The target was the protein with UniProt accession A3DCH1.

Target sequence: NDLLYERTFDEGLCFPWHTCEDSGGKCDFAVVDVPGEPGNKAFRLTVIDKGQNKWSVQMRHRGITLEQGHTYTVRFTIWSDKSCRVYAKIGQMGEPYTEYWNNNWNPFNLTPGQKLTVEQNFTMNYPTDDTCEFTFHLGGELAAGTPYYVYLDDVSLYDP

Starting nanobody, numbered sequentially rather than by an antibody scheme: QLQLVESGGGLVQPGGSLRLSCEASGFTFSDYSMYWYRQAPGKQRELVAMINSSGSTTDADSVKGRFTISRDNAKNTVYLQMNSLRPEDTAIYYCAKDRSSMWGREEYWGKGTPVTVSS

All structures and outcomes described here were computed from a structural model and remain plausible predictions, untested by experiment.

## Mutant 1: R105N

The CDR3 change R105N was predicted to leave binding about the same. Arg105 had only grazed the target's Glu95, whereas asparagine hydrogen-bonded to target Gln58 and, through its own backbone, to target Tyr97. Nearby, binder Ser100 gained a hydrogen bond to target Ser23. These additions brought no net benefit, perhaps because polar groups must give up water to pair with each other. The starting design remained the template, the design on which the next change was made.

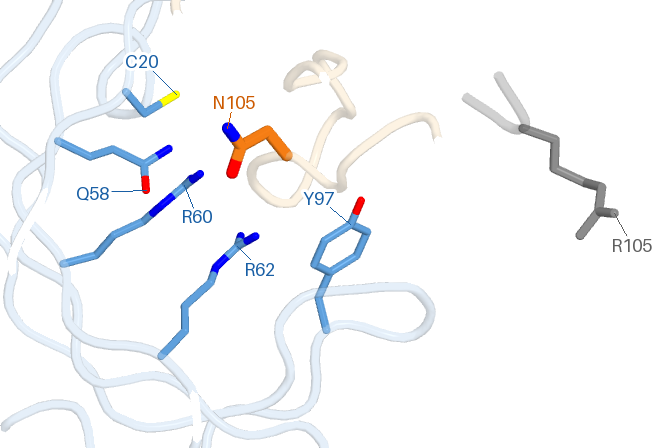
R105N, with the old binder laid onto the new pose, the old side chain gray, the new one orange, and target residues including Gln58 and Tyr97 blue. The close-ups each come from a single predicted structure, whose polar contacts are dashed; a bond that most other predictions lack is treated as absent in the text.

## Mutant 2: D98R

The calculation strongly disfavored D98R, also in CDR3. Asp98 had rested against the target's Cys20 and formed salt bridges with its Arg60 and Arg62. With arginine here, the model found no reliable way to place the binder. Reversing the charge probably turned attraction into repulsion, and the longer side chain may also have crowded the site.

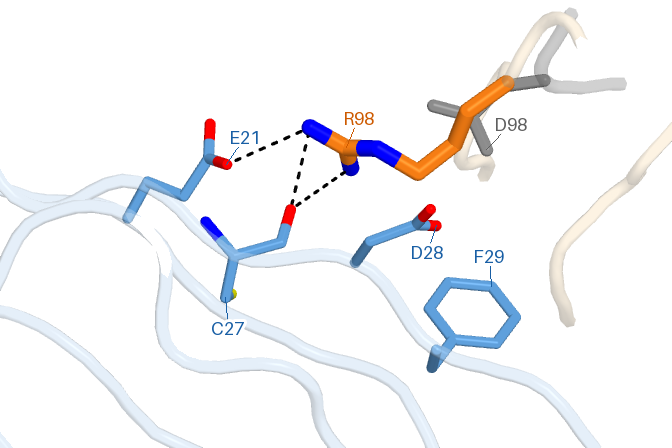
D98R, with the old binder overlaid on the new pose and target Glu21, Cys27, Asp28 and Phe29 drawn.

## Mutant 3: R105T

R105T was predicted to boost binding greatly. Where arginine had hardly reached the target, threonine settled against its Cys20, Asp22 and Trp55 and hydrogen-bonded to its Gln58. In the same binder loop, Ser100 and Ser101 gained hydrogen bonds to target Trp55 and Tyr97, respectively. Asparagine had also bonded to Gln58 without benefit, so threonine's compact, beta-branched shape was the likelier source of the gain. This mutant became the template.

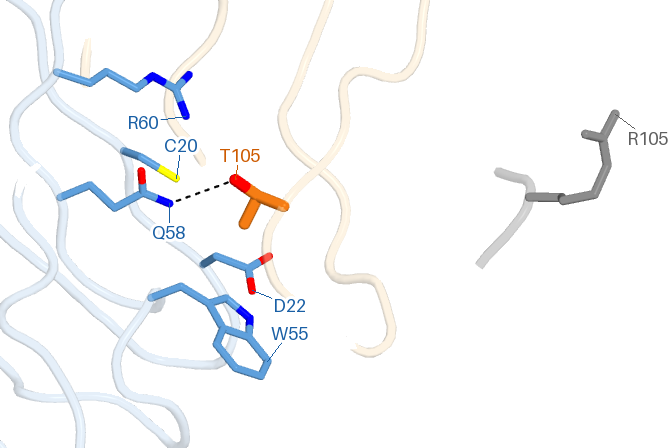
R105T among target Cys20, Asp22, Trp55 and Gln58, with the old binder superposed on the new pose.

## Mutant 4: M50L/G104V

The pair M50L/G104V was heavily disfavored by the calculation. In CDR2, Met50 had lain against the target's His18, Thr19 and Phe29, while in CDR3 the backbone of Gly104 had hydrogen-bonded to target Trp55. The mutant could not be positioned with confidence. Leucine branches where methionine is slender, and valine restricts a backbone that glycine leaves free, so either change could have been responsible.

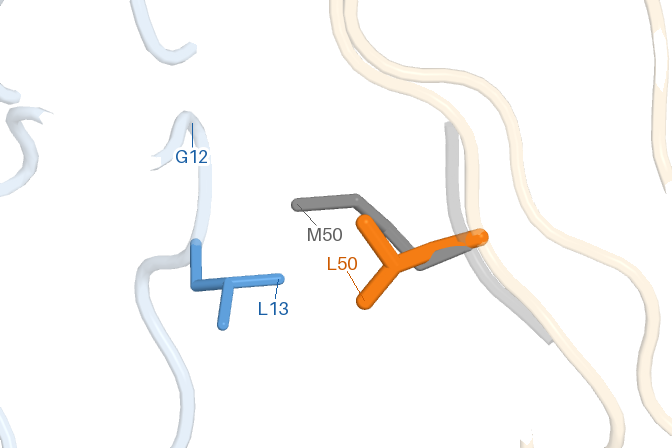
The M50L change, with the old binder laid onto the new pose and target Gly12 and Leu13 drawn.

## Mutant 5: Y32H/M50Y

Together, Y32H/M50Y were predicted to diminish binding. Position 32 in CDR1 made only glancing contact with either side chain. Tyr50 kept methionine's partners and added hydrogen bonding to the side chain and backbone of target Thr19. However, binder Tyr35 lost its own bond to that backbone, and binder Asn52 lost its bond to the backbone of target Cys27. The new hydroxyl may have disturbed an existing network, although this mutant alone could not separate the changes.

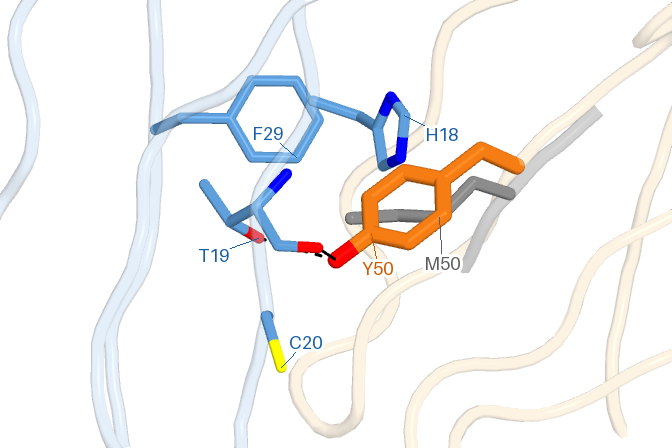
The M50Y change beside target His18, Thr19, Cys20 and Phe29.

## Mutant 6: M102L/T105N

A large drop in predicted binding followed the CDR3 changes M102L/T105N. Leu102 leaned on target Trp55, which methionine had only brushed. Asn105, however, lay against target Glu95 and gave up threonine's contacts with Cys20, Asp22, Trp55 and Gln58. Binder Ser100 and Ser101 also lost hydrogen bonds. Since asparagine had earlier done no better than arginine, removing threonine was the probable cause, though leucine may have contributed. The template still carried only R105T.

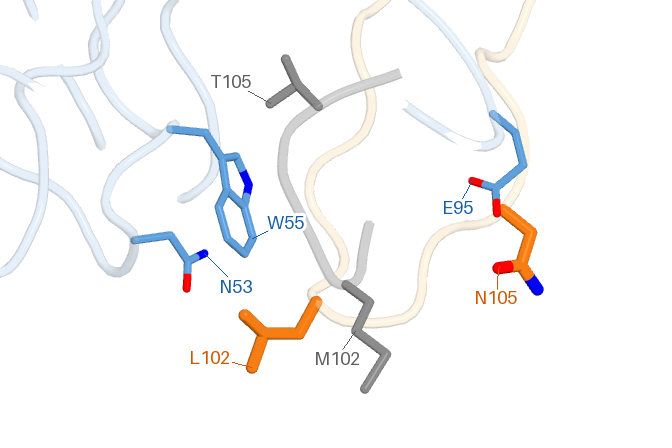
M102L/T105N near target Asn53, Trp55 and Glu95, with the old binder overlaid on the new pose.

## Mutant 7: M50F/N52S

The calculation favored M50F/N52S, both in CDR2. Phe50 covered the target's His18, Thr19 and Phe29, as methionine had. Ser52 kept the hydrogen bond to target Asp28 but not that to the Cys27 backbone. Around them, binder Ser53, Ser54 and Thr58 gained contacts with target Lys26, Asp28 and Cys14, respectively, while some contacts elsewhere were lost. A rigid ring plausibly suited the aromatic patch, and the smaller serine may have let the loop settle closer. Neither change was tested alone, and both entered the template.

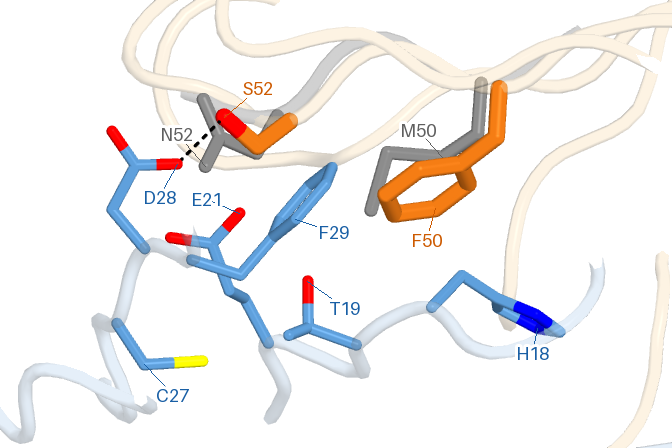
M50F/N52S with target His18, Thr19, Cys27, Asp28 and Phe29.

## Mutant 8: S101V

S101V, in CDR3, was neither favored nor disfavored by the calculation. Serine had hydrogen-bonded to target Tyr97, and valine made nonpolar contact with the same residue. Tyrosine offers both a hydroxyl and a ring, so one kind of interaction apparently compensated for the other. The template kept serine.

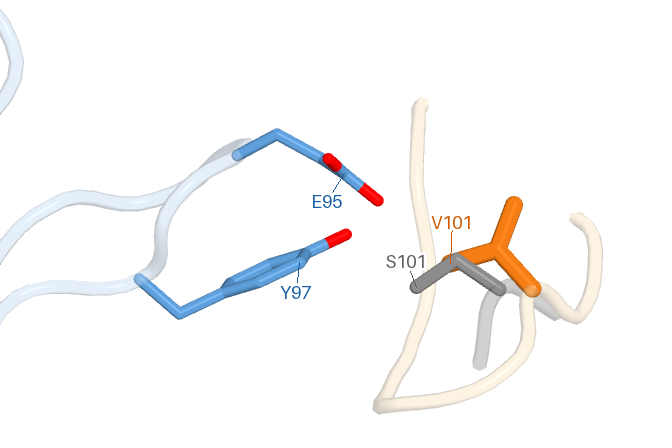
S101V beside target Glu95 and Tyr97.

## Mutant 9: G104I

G104I was predicted to diminish binding sharply. In this template, Gly104 only skimmed the target's Trp55 and Tyr97, yet isoleucine left the model without a trustworthy complex. Glycine probably allowed a backbone turn or a close approach that a branched side chain could not. The same explanation would fit the earlier mutant containing G104V.

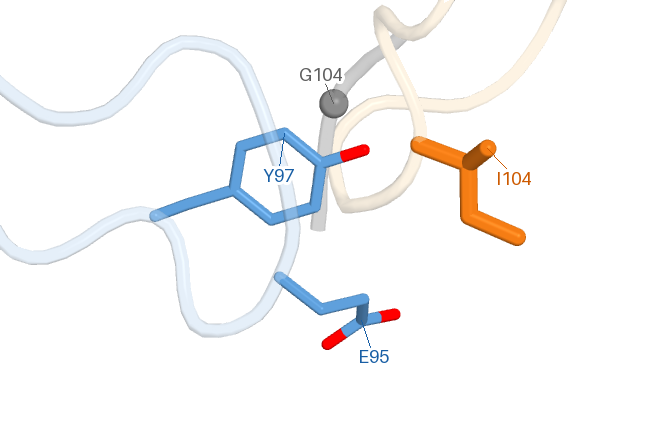
G104I with target Glu95 and Tyr97, the old binder superposed on the new pose.

## Mutant 10: W103A

Truncating the neighboring CDR3 residue with W103A was strongly disfavored by the calculation. Tryptophan had rested on target Tyr97. Alanine still touched it and added a hydrogen bond from its backbone to target Lys89, but a methyl group offers far less surface than an indole. Farther away, binder Thr58 lost contacts with target Cys14 and the Phe15 backbone, and binder Asp61 no longer lay against target Tyr5. The large ring may therefore have helped orient the whole binder.

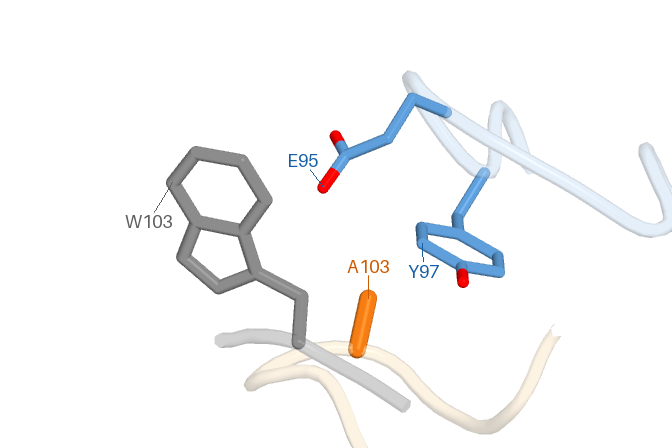
W103A next to target Glu95 and Tyr97.

## Mutant 11: S101T

A slight boost in binding was predicted for S101T. Threonine preserved serine's hydrogen bond to target Tyr97, while binder Thr105 lost its contact with target Cys20. The contacts did not explain the gain. Possibly branching steadied the loop while the hydroxyl retained the bond that valine had forfeited. Thr101 joined the template.

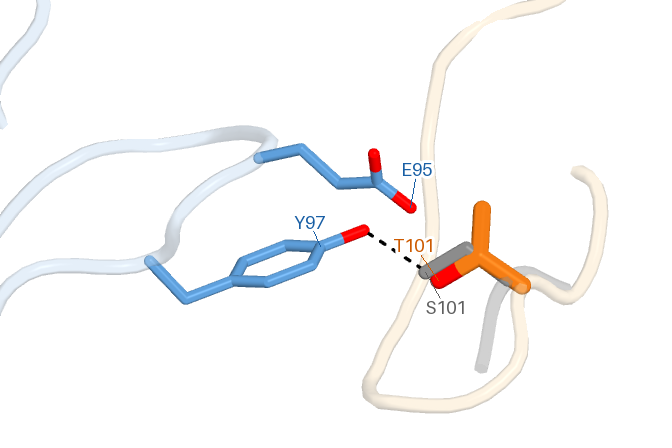
S101T alongside target Glu95 and Tyr97.

## Mutant 12: S56K

In CDR2, S56K was predicted to diminish binding greatly. Serine had hydrogen-bonded to target Asp28 and touched target Phe29. Lysine lay against both but formed no salt bridge, despite its complementary charge. Binder Ser54 gained a hydrogen bond to Asp28, but Ser52 lost its own, and Ser53 lost its bond to target Lys26. The long side chain seemingly disrupted a close-fitting cluster of serines.

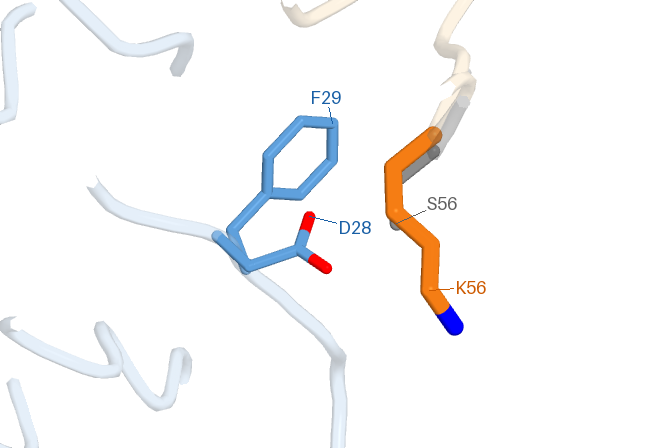
S56K with target Asp28 and Phe29.

## Mutant 13: F50Y

Although it added only a hydroxyl, F50Y was strongly disfavored by the calculation. The ring still met the target's His18, Thr19 and Phe29, and tyrosine again hydrogen-bonded to Thr19. The only contact lost was the bond from binder Ser53 to target Lys26, which hardly explained so large an effect. Burying the hydroxyl may have cost more than its bonds repaid, consistent with the result for Y32H/M50Y.

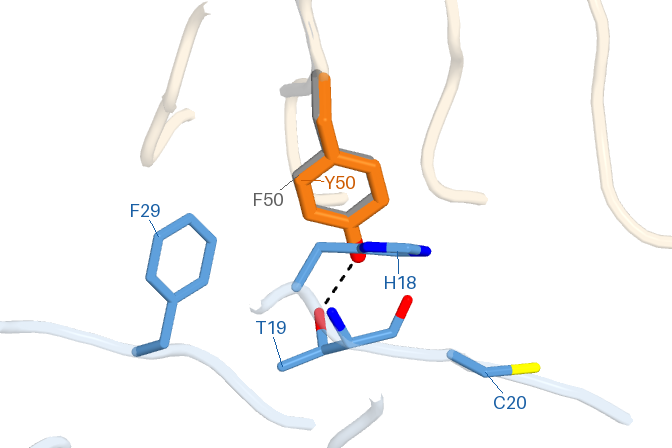
F50Y against target His18, Thr19, Cys20 and Phe29.

## Mutant 14: S54Q/T105V

Predicted binding was essentially unchanged by S54Q/T105V. In CDR2, Gln54 kept serine's contact with target Asp28 and extended to target Ile48. In CDR3, Val105 retained threonine's contact with target Asp22 and its backbone bond to target Tyr97, and also met target Cys20 and Trp55. Target Lys26 traded its bond with binder Ser53 for a salt bridge with binder Asp31. The result suggested that shape mattered more than the hydroxyl at position 105, although the changes could have offset each other. Neither was retained.

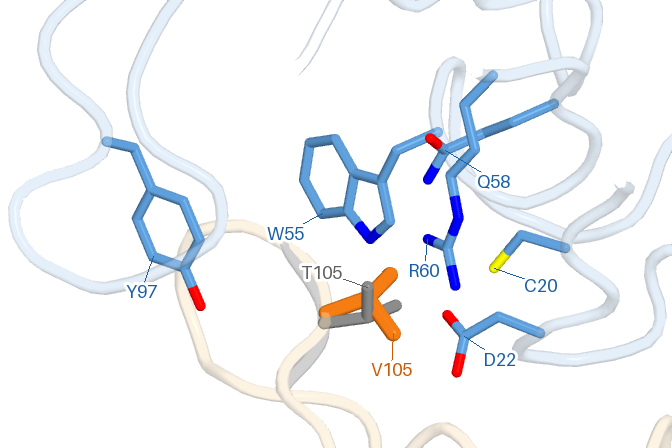
The T105V change among target Cys20, Asp22, Trp55 and Tyr97.

## What the predictions favored

The best design overall was mutant 11, which carried M50F/N52S/S101T/R105T. It was strongly favored over the start by the calculation, and its interface was modelled with confidence.

Final sequence: QLQLVESGGGLVQPGGSLRLSCEASGFTFSDYSMYWYRQAPGKQRELVAFISSSGSTTDADSVKGRFTISRDNAKNTVYLQMNSLRPEDTAIYYCAKDRSTMWGTEEYWGKGTPVTVSS

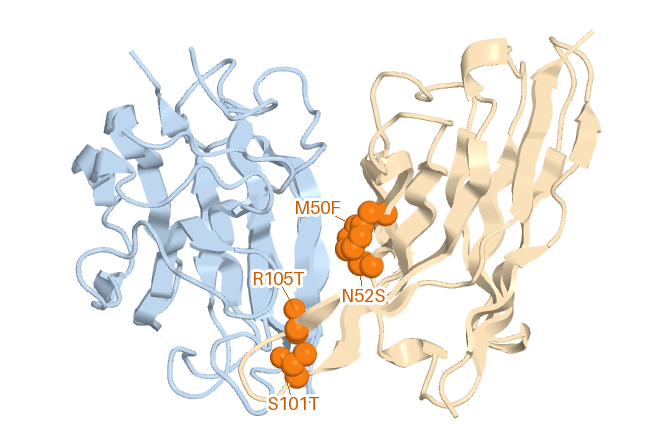
The final complex, with the target pale blue, the binder pale orange, and side chains that differ from the start as orange spheres.

In CDR2, the predictions favored a nonpolar ring at position 50, facing the target's His18, Thr19 and Phe29, combined with small hydroxyl side chains at 52 and 56 around target Asp28. In CDR3, they favored an acidic residue at 98 opposite target Arg60, a large aromatic at 103 and, marginally, threonine at 101, the last two against target Tyr97. Glycine suited position 104, and a small beta-branched residue suited 105, beside target Asp22. Binder Tyr35, Thr58 and Glu107 also supported the modelled interface, meeting target His18, Phe15 and Arg62, respectively, but were never varied.

The calculation argued against a long, positive side chain at binder position 56 or 98, tyrosine at 50, truncation at 103, bulk at 104, and arginine or asparagine at 105. Across these mutants, it tended to reward a side chain that fitted its site more than one that simply added a hydrogen bond.